The target is a DUF1488 family protein.

Target sequence: MNIYRHTFTAVCPNDAEVIVYSLEIRSPQMILVEHIKTATALIKEGYQEQIADELAERFGGDQVIKAVHQGVEIETVRLSG

Starting nanobody (numbered sequentially, not by an antibody scheme): QVQLVESGGGLVQPGGSLRLSCVASGFTFSTYSHLYMGWFRQAPGKEREGLSLISVRSDILTSYSDSVKGRFTISRDNAKNTVYLQMNSLKPEDTAVYYCVAMIRDRGGNYLYWGQGTQVTVSS

Folding the sequences together gives this model.
Amino acid sequence: MNIYRHTFTAVCPNDAEVIVYSLEIRSPQMILVEHIKTATALIKEGYQEQIADELAERFGGDQVIKAVHQGVEIETVRLSG
Amino acid sequence: QVQLVESGGGLVQPGGSLRLSCVASGFTFSTYSHLYMGWFRQAPGKEREGLSLISVRSDILTSYSDSVKGRFTISRDNAKNTVYLQMNSLKPEDTAVYYCVAMIRDRGGNYLYWGQGTQVTVSS
């Protein structure tokens, strides 16, 4: 089991704010660091829940993303089961 | 063997247009349940810049980087196994090598494939 942590940014569609996301992936499968960097670099805009769904679909495993939206910290969890 | 081959680059005047193509071989777009295609570019002395992504399962990934928003459009033709980047209103700062990328997830793992790149030069 590896735990991957990565920070990336994407624009909120509602107010055009640049949001900093903290990603954690817990995966029994090896994921190359380049794959994580490449996938997150292509996420330019989206709601936090949609970004979480996309990353869960791309990499699997148990995932958490955290970001602050207008002073409110939101933690979004996706579990592979 | 998975291969991505870009074409359509070249020399163009400022304000001109080009359409880049990325033809995939060694798989078909319908073979994988989790396929994502995208475009990056890299200008000399700069880091790679992600431009746009297209996915079969998500509508959040049709967004574009601010530097190209409104000027570039990503699209795909599944019958031709091809992804396109239509580039309009080209500027000298768009001069770069453009790379197609494919990201595939299946039961065997996560796979990342890059094309060889195609040069785009915007100059008078």

All structures and binding effects here are computed predictions, and nothing has been measured.

## Trial 1: Positions 34, 60 and 110

In p.His34Arg/p.Ile60Gly/p.Asn110Gln, the binder gives up a histidine hydrogen-bonded to target Glu57, an isoleucine against Glu54, and an asparagine that meets Phe59 and makes a backbone hydrogen bond to His35. Predicted binding is reduced, so the starting design remains the baseline. The variant has no reliable placement, leaving the responsible mutation unclear.

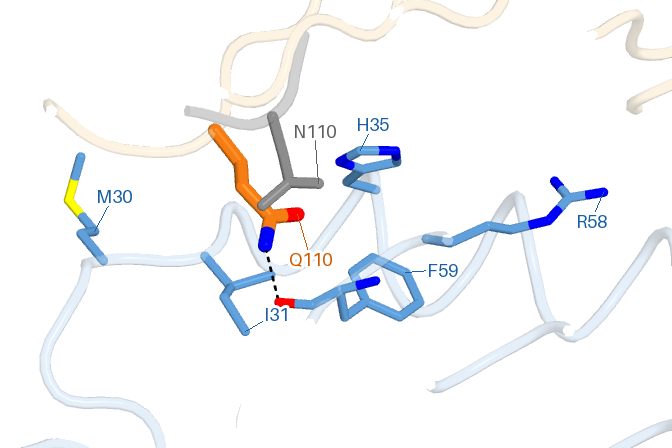
Binder p.Asn110Gln, old side chain gray and new orange, with target residues including His35 and Phe59 in blue. In every panel, a dashed line is a polar contact in that particular model; a bond that most other predictions lack is treated as absent in the text.

## Trial 2: Positions 36 and 60

Binder Tyr36 rests against target Glu54 and Arg58, and binder Ile60 also meets Glu54. With p.Tyr36Phe/p.Ile60Ser, the modelled interaction gets weaker. No dependable pose emerges, but losing either the tyrosine hydroxyl or the isoleucine's bulk could loosen the fit on this charged patch.

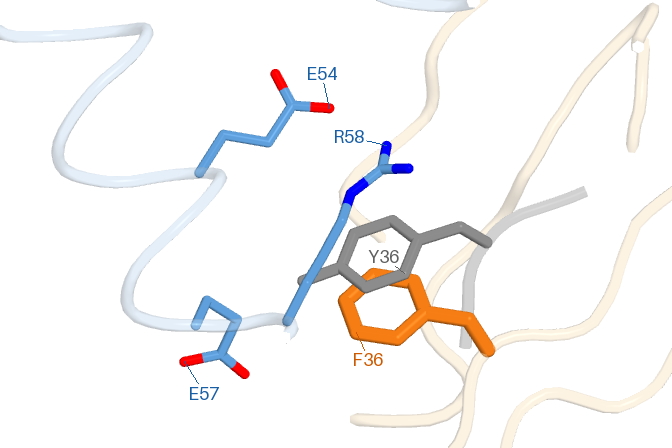
Binder p.Tyr36Phe beside target Glu54, Glu57 and Arg58.

## Trial 3: Positions 36 and 103

The pair p.Tyr36Phe/p.Met103Glu removes the same hydroxyl and replaces a CDR3 methionine lying on target Thr38 and Ala39. Predicted binding drops. The new contacts are uncertain, though a carboxylate would probably be costly to bury against these small, uncharged helix residues.

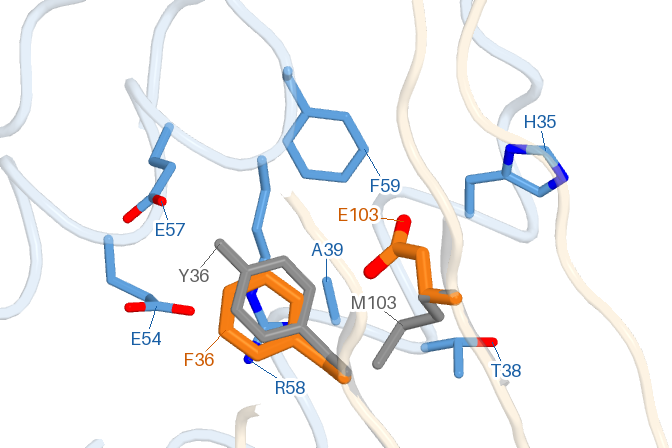
Binder p.Tyr36Phe/p.Met103Glu laid onto the baseline pose, with target Thr38, Ala39, Glu54 and Arg58.

## Trial 4: Positions 34 and 58

With p.His34Arg/p.Ser58Arg, arginines replace the binder histidine bonded to target Glu57 and a CDR2 serine with no lasting target contact. Predicted binding improves, and both mutations enter the baseline.

Binder Arg34 forms a salt bridge with Glu57, while binder Arg58 finds no steady partner. Elsewhere, the binder's Leu53 reaches target Glu54, its Ile60 meets Glu57, and its Arg105 hydrogen-bonds to the Ala56 backbone. Extra positive charge plausibly suits this acidic patch, but neither arginine can be credited alone.

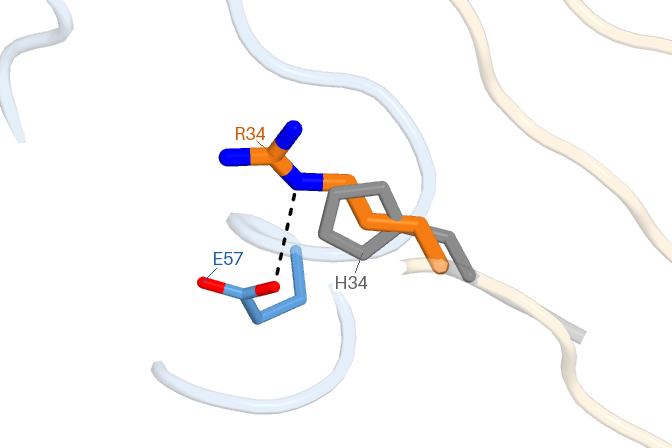
Binder p.His34Arg beside target Glu57.

## Trial 5: Positions 34 and 57

Binder Arg34 and Arg57 both form salt bridges with target Glu57, and p.Arg34Leu/p.Arg57Asn makes both positions neutral. The modelled interaction becomes much weaker. The complex is too uncertain to inspect, but removing both charged partners of Glu57 together is a likely cause.

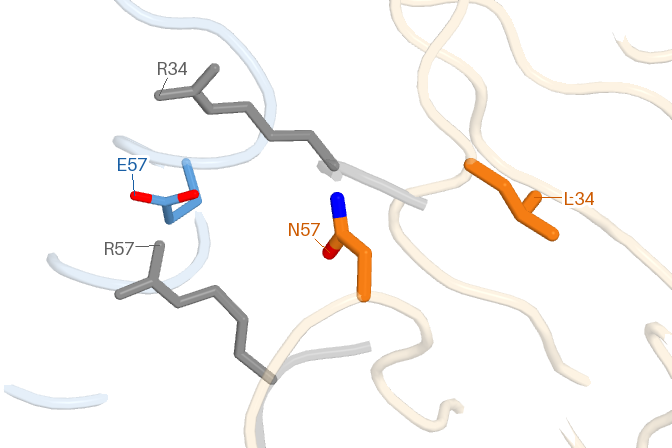
Binder p.Arg34Leu/p.Arg57Asn superimposed on the baseline pose near target Glu57.

## Trial 6: Positions 34, 36 and 38

The CDR1 set p.Arg34Ile/p.Tyr36Phe/p.Gly38Ser replaces the arginine paired with target Glu57, the tyrosine against Glu54, Glu57 and Arg58, and a glycine grazing Leu42. Predicted binding falls sharply. No trustworthy arrangement results. Nonpolar groups may suit the charged patch poorly, and serine may crowd the space that glycine leaves.

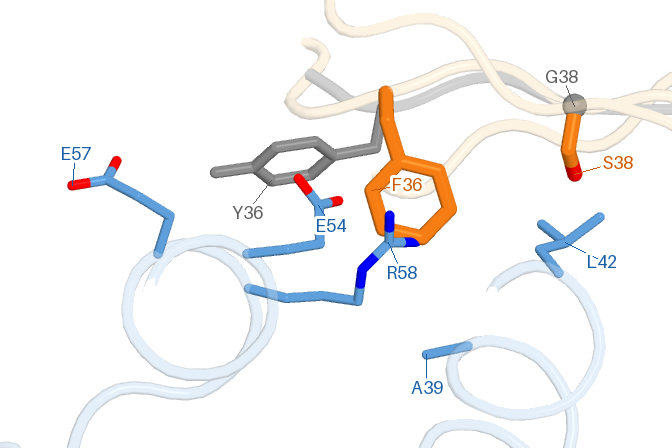
Binder p.Tyr36Phe/p.Gly38Ser laid onto the baseline pose, with target Leu42, Glu54, Glu57 and Arg58.

## Trial 7: Positions 107 and 111

In CDR3, p.Arg107Pro/p.Tyr111Trp changes an arginine whose backbone hydrogen-bonds to target Gln29 and a tyrosine that only brushes His35. The result is a large reduction in predicted binding. The binder cannot be placed with confidence. Proline restricts the backbone and lacks an amide hydrogen, so it may distort the loop, although the bulkier tryptophan could also contribute.

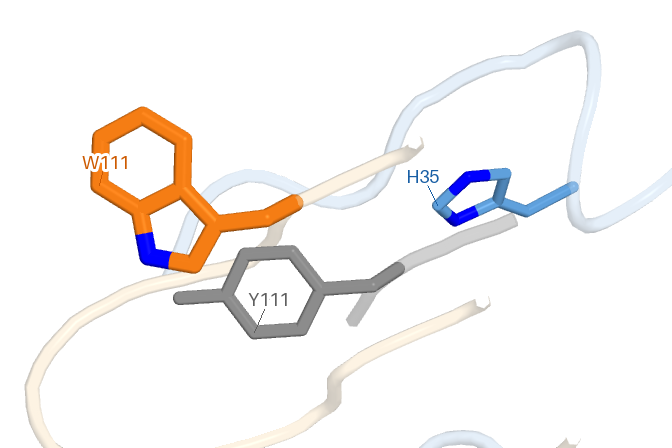
Binder p.Tyr111Trp next to target His35.

## Trial 8: Positions 36 and 105

The mutations p.Tyr36Trp/p.Arg105His enlarge the ring facing target Glu54, Glu57 and Arg58 and shorten a CDR3 side chain. The outgoing arginine lies along target Arg58 and Phe59 and hydrogen-bonds to the backbone of Ala56 and Glu57. Predicted binding is greatly reduced, with no clear pose. Histidine probably lacks arginine's reach, and tryptophan may be too large.

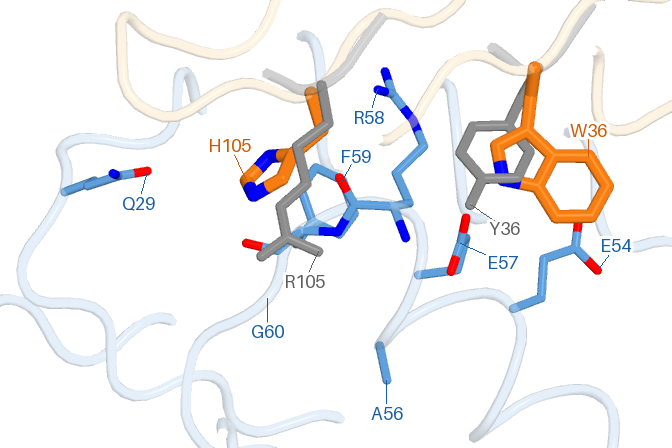
Binder p.Tyr36Trp/p.Arg105His with target Glu54, Ala56, Glu57, Arg58 and Phe59.

## Trial 9: Positions 34 and 36

Here p.Arg34His/p.Tyr36Gln gives up the Arg34 salt bridge to target Glu57 and puts an amide in place of the ring against Glu54, Glu57 and Arg58. The modelled interaction gets stronger, and this variant, still carrying binder Arg58, becomes the baseline.

Binder Gln36 lies against target Glu54 and Arg58 and hydrogen-bonds to both. Binder His34 recovers its hydrogen bond to Glu57, and the backbones of binder His34 and Met103 bond to target Arg58, though binder Arg105 loses its bond to Ala56. An amide both donates and accepts hydrogen bonds, which may suit neighbouring acidic and basic residues, but its effect is not separated from the histidine's.

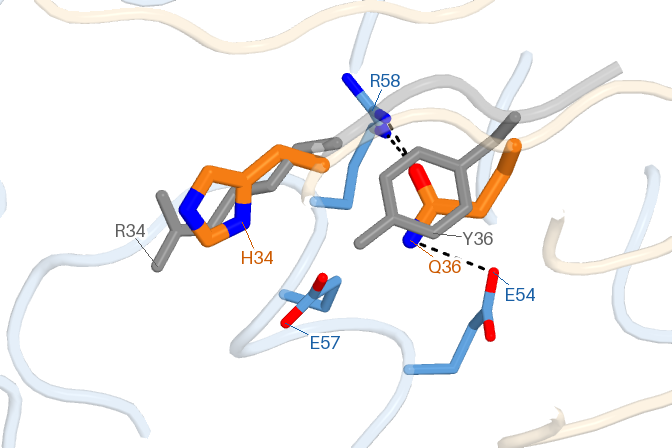
Binder p.Arg34His/p.Tyr36Gln facing target Glu54, Glu57 and Arg58.

## Trial 10: Positions 34 and 60

Binder His34 now bonds to target Glu57 and Arg58, while binder Ile60 sits against Asp53, Glu54 and Glu57. Applying p.His34Arg/p.Ile60Ser cuts predicted binding severely and leaves the contacts unresolved. Because Arg34 is part of the improvement in trial 4, suspicion leans toward losing Ile60, although arginine might also fit less well beside Gln36.

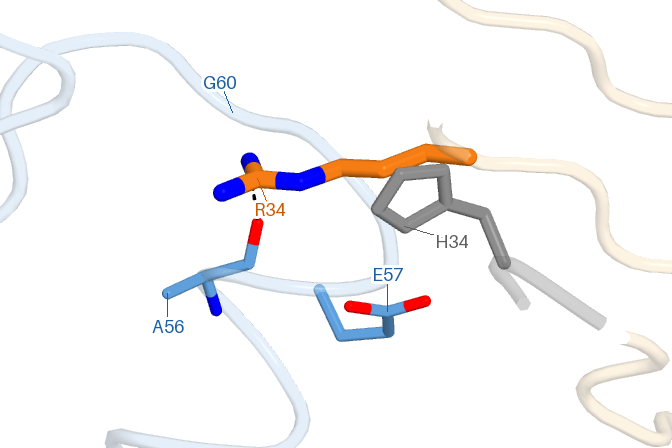
Binder p.His34Arg near target Ala56, Glu57 and Gly60.

## Trial 11: Positions 61 and 110

The pair p.Leu61Lys/p.Asn110Tyr replaces a CDR2 leucine touching target Ile43, Gln50 and Glu54, and a CDR3 asparagine skimming Ile31, His35, Arg58 and Phe59. The modelled interaction is far weaker, and its geometry is unreliable. Lysine may be a poor neighbour for the nonpolar Ile43, or tyrosine may lack room.

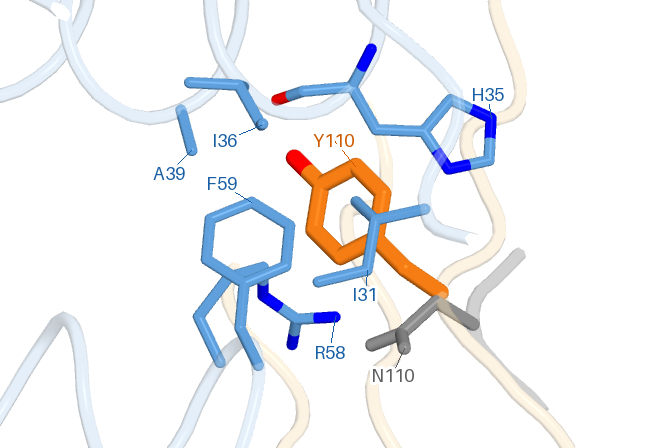
Binder p.Asn110Tyr overlaid on the baseline pose, with target Ile31, His35, Arg58 and Phe59.

## Trial 12: Positions 36, 53 and 107

The set p.Gln36Tyr/p.Leu53Gln/p.Arg107Ser changes the glutamine bonded to target Glu54 and Arg58, a CDR2 leucine against Leu42 and Glu54, and an arginine just within reach of Gln29. Predicted binding is improved, and all three mutations are carried forward.

Binder Gln53 keeps the Leu42 contact and takes over hydrogen bonding to target Glu54 and Arg58. Binder Tyr36 rests on that charged pair and bonds to Glu57. The binder's Gly50 backbone also bonds to target Lys44, its Arg58 settles against Glu57, and its Ser63 meets Glu45. In exchange, binder His34 and Ser55 lose hydrogen bonds to Glu57 and Glu54 respectively, and binder Ile60 leaves Asp53. Moving the amide plausibly lets the binder keep its polar bonding while regaining the ring, though no mutation is tested alone.

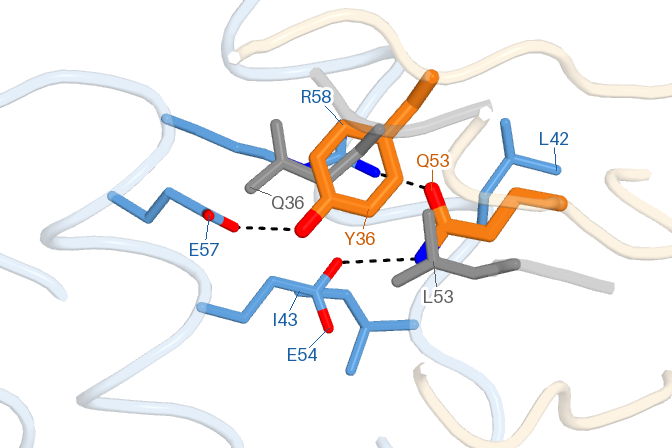
Binder p.Gln36Tyr/p.Leu53Gln with target Leu42, Glu54, Glu57 and Arg58.

## Trial 13: Positions 53 and 60

With p.Gln53Leu/p.Ile60Gly, the binder exchanges the amide bonded to target Glu54 and Arg58 and an isoleucine that now only grazes Glu57. Predicted binding declines steeply.

Binder Leu53 retains only the Leu42 contact, and Gly60 hardly reaches target Glu54. Binder Arg58 loses its packing and salt bridge with Glu57, and binder Val101 leaves Thr38. New hydrogen bonds, from binder His34 to the Glu57 backbone and from Tyr36 and the Leu61 backbone to Glu54, apparently do not compensate. The missing amide is a likely cause, and glycine may also loosen CDR2.

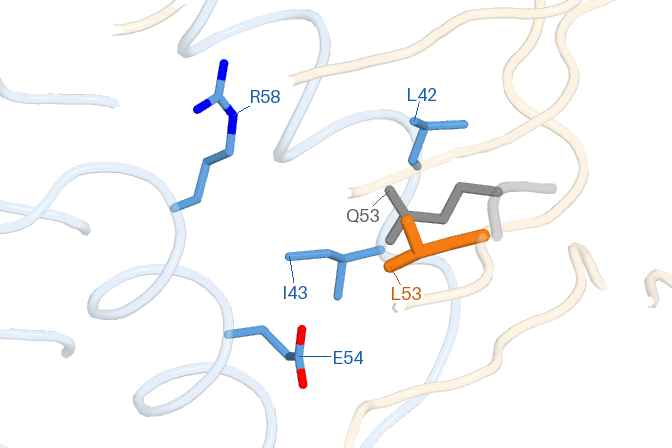
Binder p.Gln53Leu among target Leu42, Ile43, Glu54 and Arg58.

## Trial 14: Positions 36 and 112

Binder Tyr36 contacts target Glu54, Glu57 and Arg58, while binder Leu112 nestles against Glu34, His35 and Thr38. After p.Tyr36Ile/p.Leu112Trp, the modelled interaction weakens greatly. No credible pose remains. Isoleucine cannot supply tyrosine's side-chain hydrogen bond, and tryptophan may overfill the leucine's place on the helix.

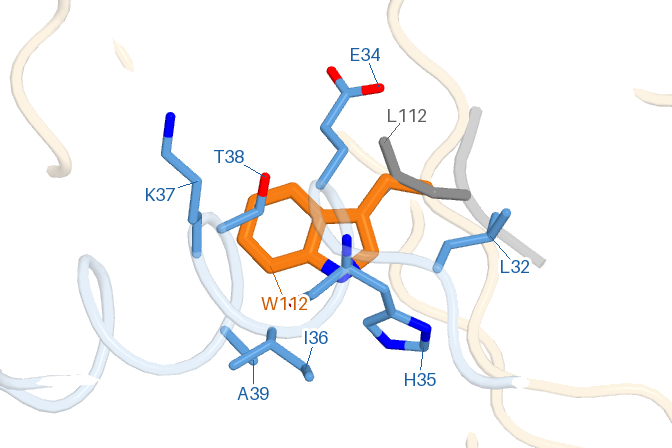
Binder p.Leu112Trp laid onto the baseline pose, with target Glu34, His35 and Thr38.

## Trial 15: Positions 107 and 112

The CDR3 pair p.Ser107Asp/p.Leu112Tyr replaces a serine in marginal contact with target Gln29 and the leucine on Glu34, His35 and Thr38. Predicted binding is much reduced.

The binder's Asp107 gains a backbone hydrogen bond to Gln29, and its Met103 reaches target Arg58. Binder Tyr112 keeps His35 and Thr38 but loses Glu34, and binder Trp114 no longer hydrogen-bonds to that glutamate. The ring may disturb this edge of the interface, and the added negative charge may be unwelcome on an acid-rich site.

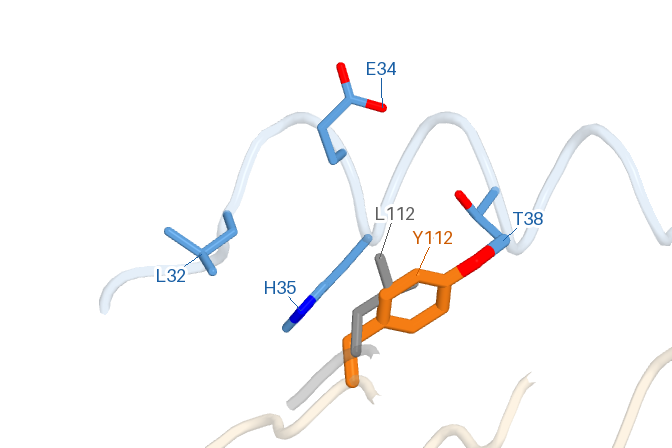
Binder p.Leu112Tyr beside target Leu32, Glu34, His35 and Thr38.

## Trial 16: Positions 36 and 112 again

In p.Tyr36His/p.Leu112Tyr, the same leucine is replaced along with the tyrosine spanning target Glu54, Glu57 and Arg58. The modelled interaction gets weaker.

Binder His36 touches only target Arg58. Binder Tyr112 contacts His35 and Thr38 and bonds to the His35 backbone, but again misses Glu34. The binder's Arg58 also separates from Glu57, and its Val101 from Thr38. Histidine may match neither tyrosine's reach nor glutamine's flexible bonding, and leucine seems the better shape at 112.

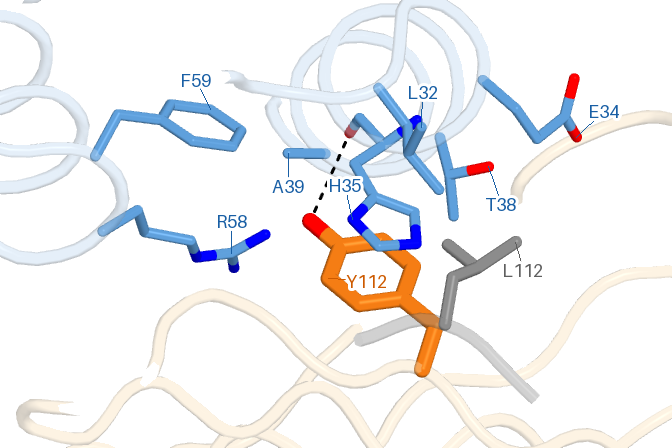
Binder p.Leu112Tyr with target residues including Glu34, His35, Thr38 and Phe59.

## Trial 17: Positions 104 and 105

The mutations p.Ile104Ala/p.Arg105Tyr replace an isoleucine brushing target His35 and the arginine that bonds to the Glu57 backbone while lying on target Arg58 and Phe59. Predicted binding is reduced.

Binder Ala104 still only skims His35. Binder Tyr105 meets target Glu57 and Arg58 but lacks the backbone bond and the Phe59 contact. Those losses probably outweigh a new hydrogen bond from binder Gln53 to the Leu42 backbone, though the alanine may also matter.

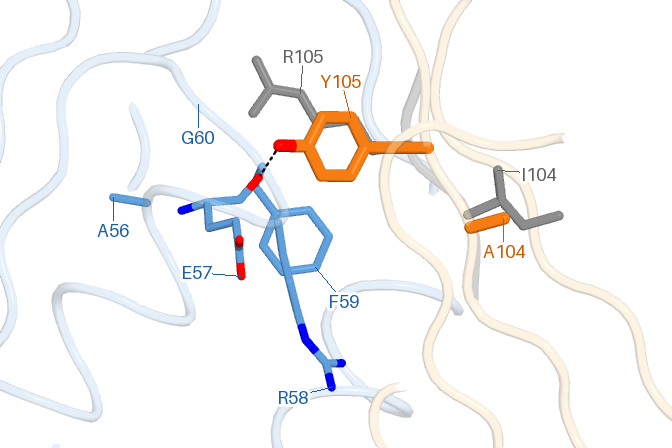
Binder p.Ile104Ala/p.Arg105Tyr near target Glu57, Arg58 and Phe59.

## What the predictions favor

The best design is the trial 12 variant, which differs from the start by p.Leu53Gln/p.Ser58Arg/p.Arg107Ser and has much stronger predicted binding.

Its sequence: QVQLVESGGGLVQPGGSLRLSCVASGFTFSTYSHLYMGWFRQAPGKEREGLSQISVRRDILTSYSDSVKGRFTISRDNAKNTVYLQMNSLKPEDTAVYYCVAMIRDSGGNYLYWGQGTQVTVSS

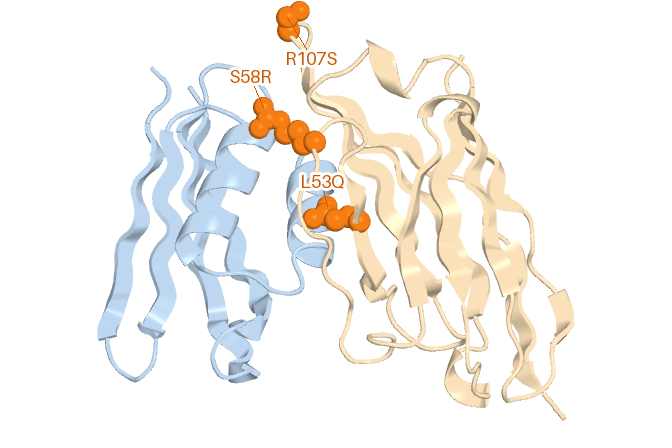
The whole final complex, target pale blue and binder pale orange, with side chains that differ from the start as orange spheres.

Against the target's charged Glu54, Glu57 and Arg58, the predictions favor hydrogen bonding and positive charge. The binder supplies these with glutamine at 53, tyrosine at 36 (or glutamine, when 53 is leucine) and arginines at 58 and 105, with His34 alongside.

Along the target helix from Glu34 to Leu42, they favor mostly nonpolar packing from binder Phe40, Val101, Met103, Leu112 and Trp114, edged by hydrogen bonds from Asn110 and Trp114. Binder Gly50, Ser63 and Lys69 hold the target's Lys44 and Glu45 loop, although these framework contacts are never varied.

Predicted binding suffers in variants that strip target Glu57 of positive partners, shrink binder Ile60, put charge at 61 or 103, replace Arg105, or place proline at 107, an aromatic ring at 110 or 112, or Phe, Trp, Ile or His at 36. Every trial combines mutations, so these cautions are firmest where they recur, at binder positions 36, 60 and 112.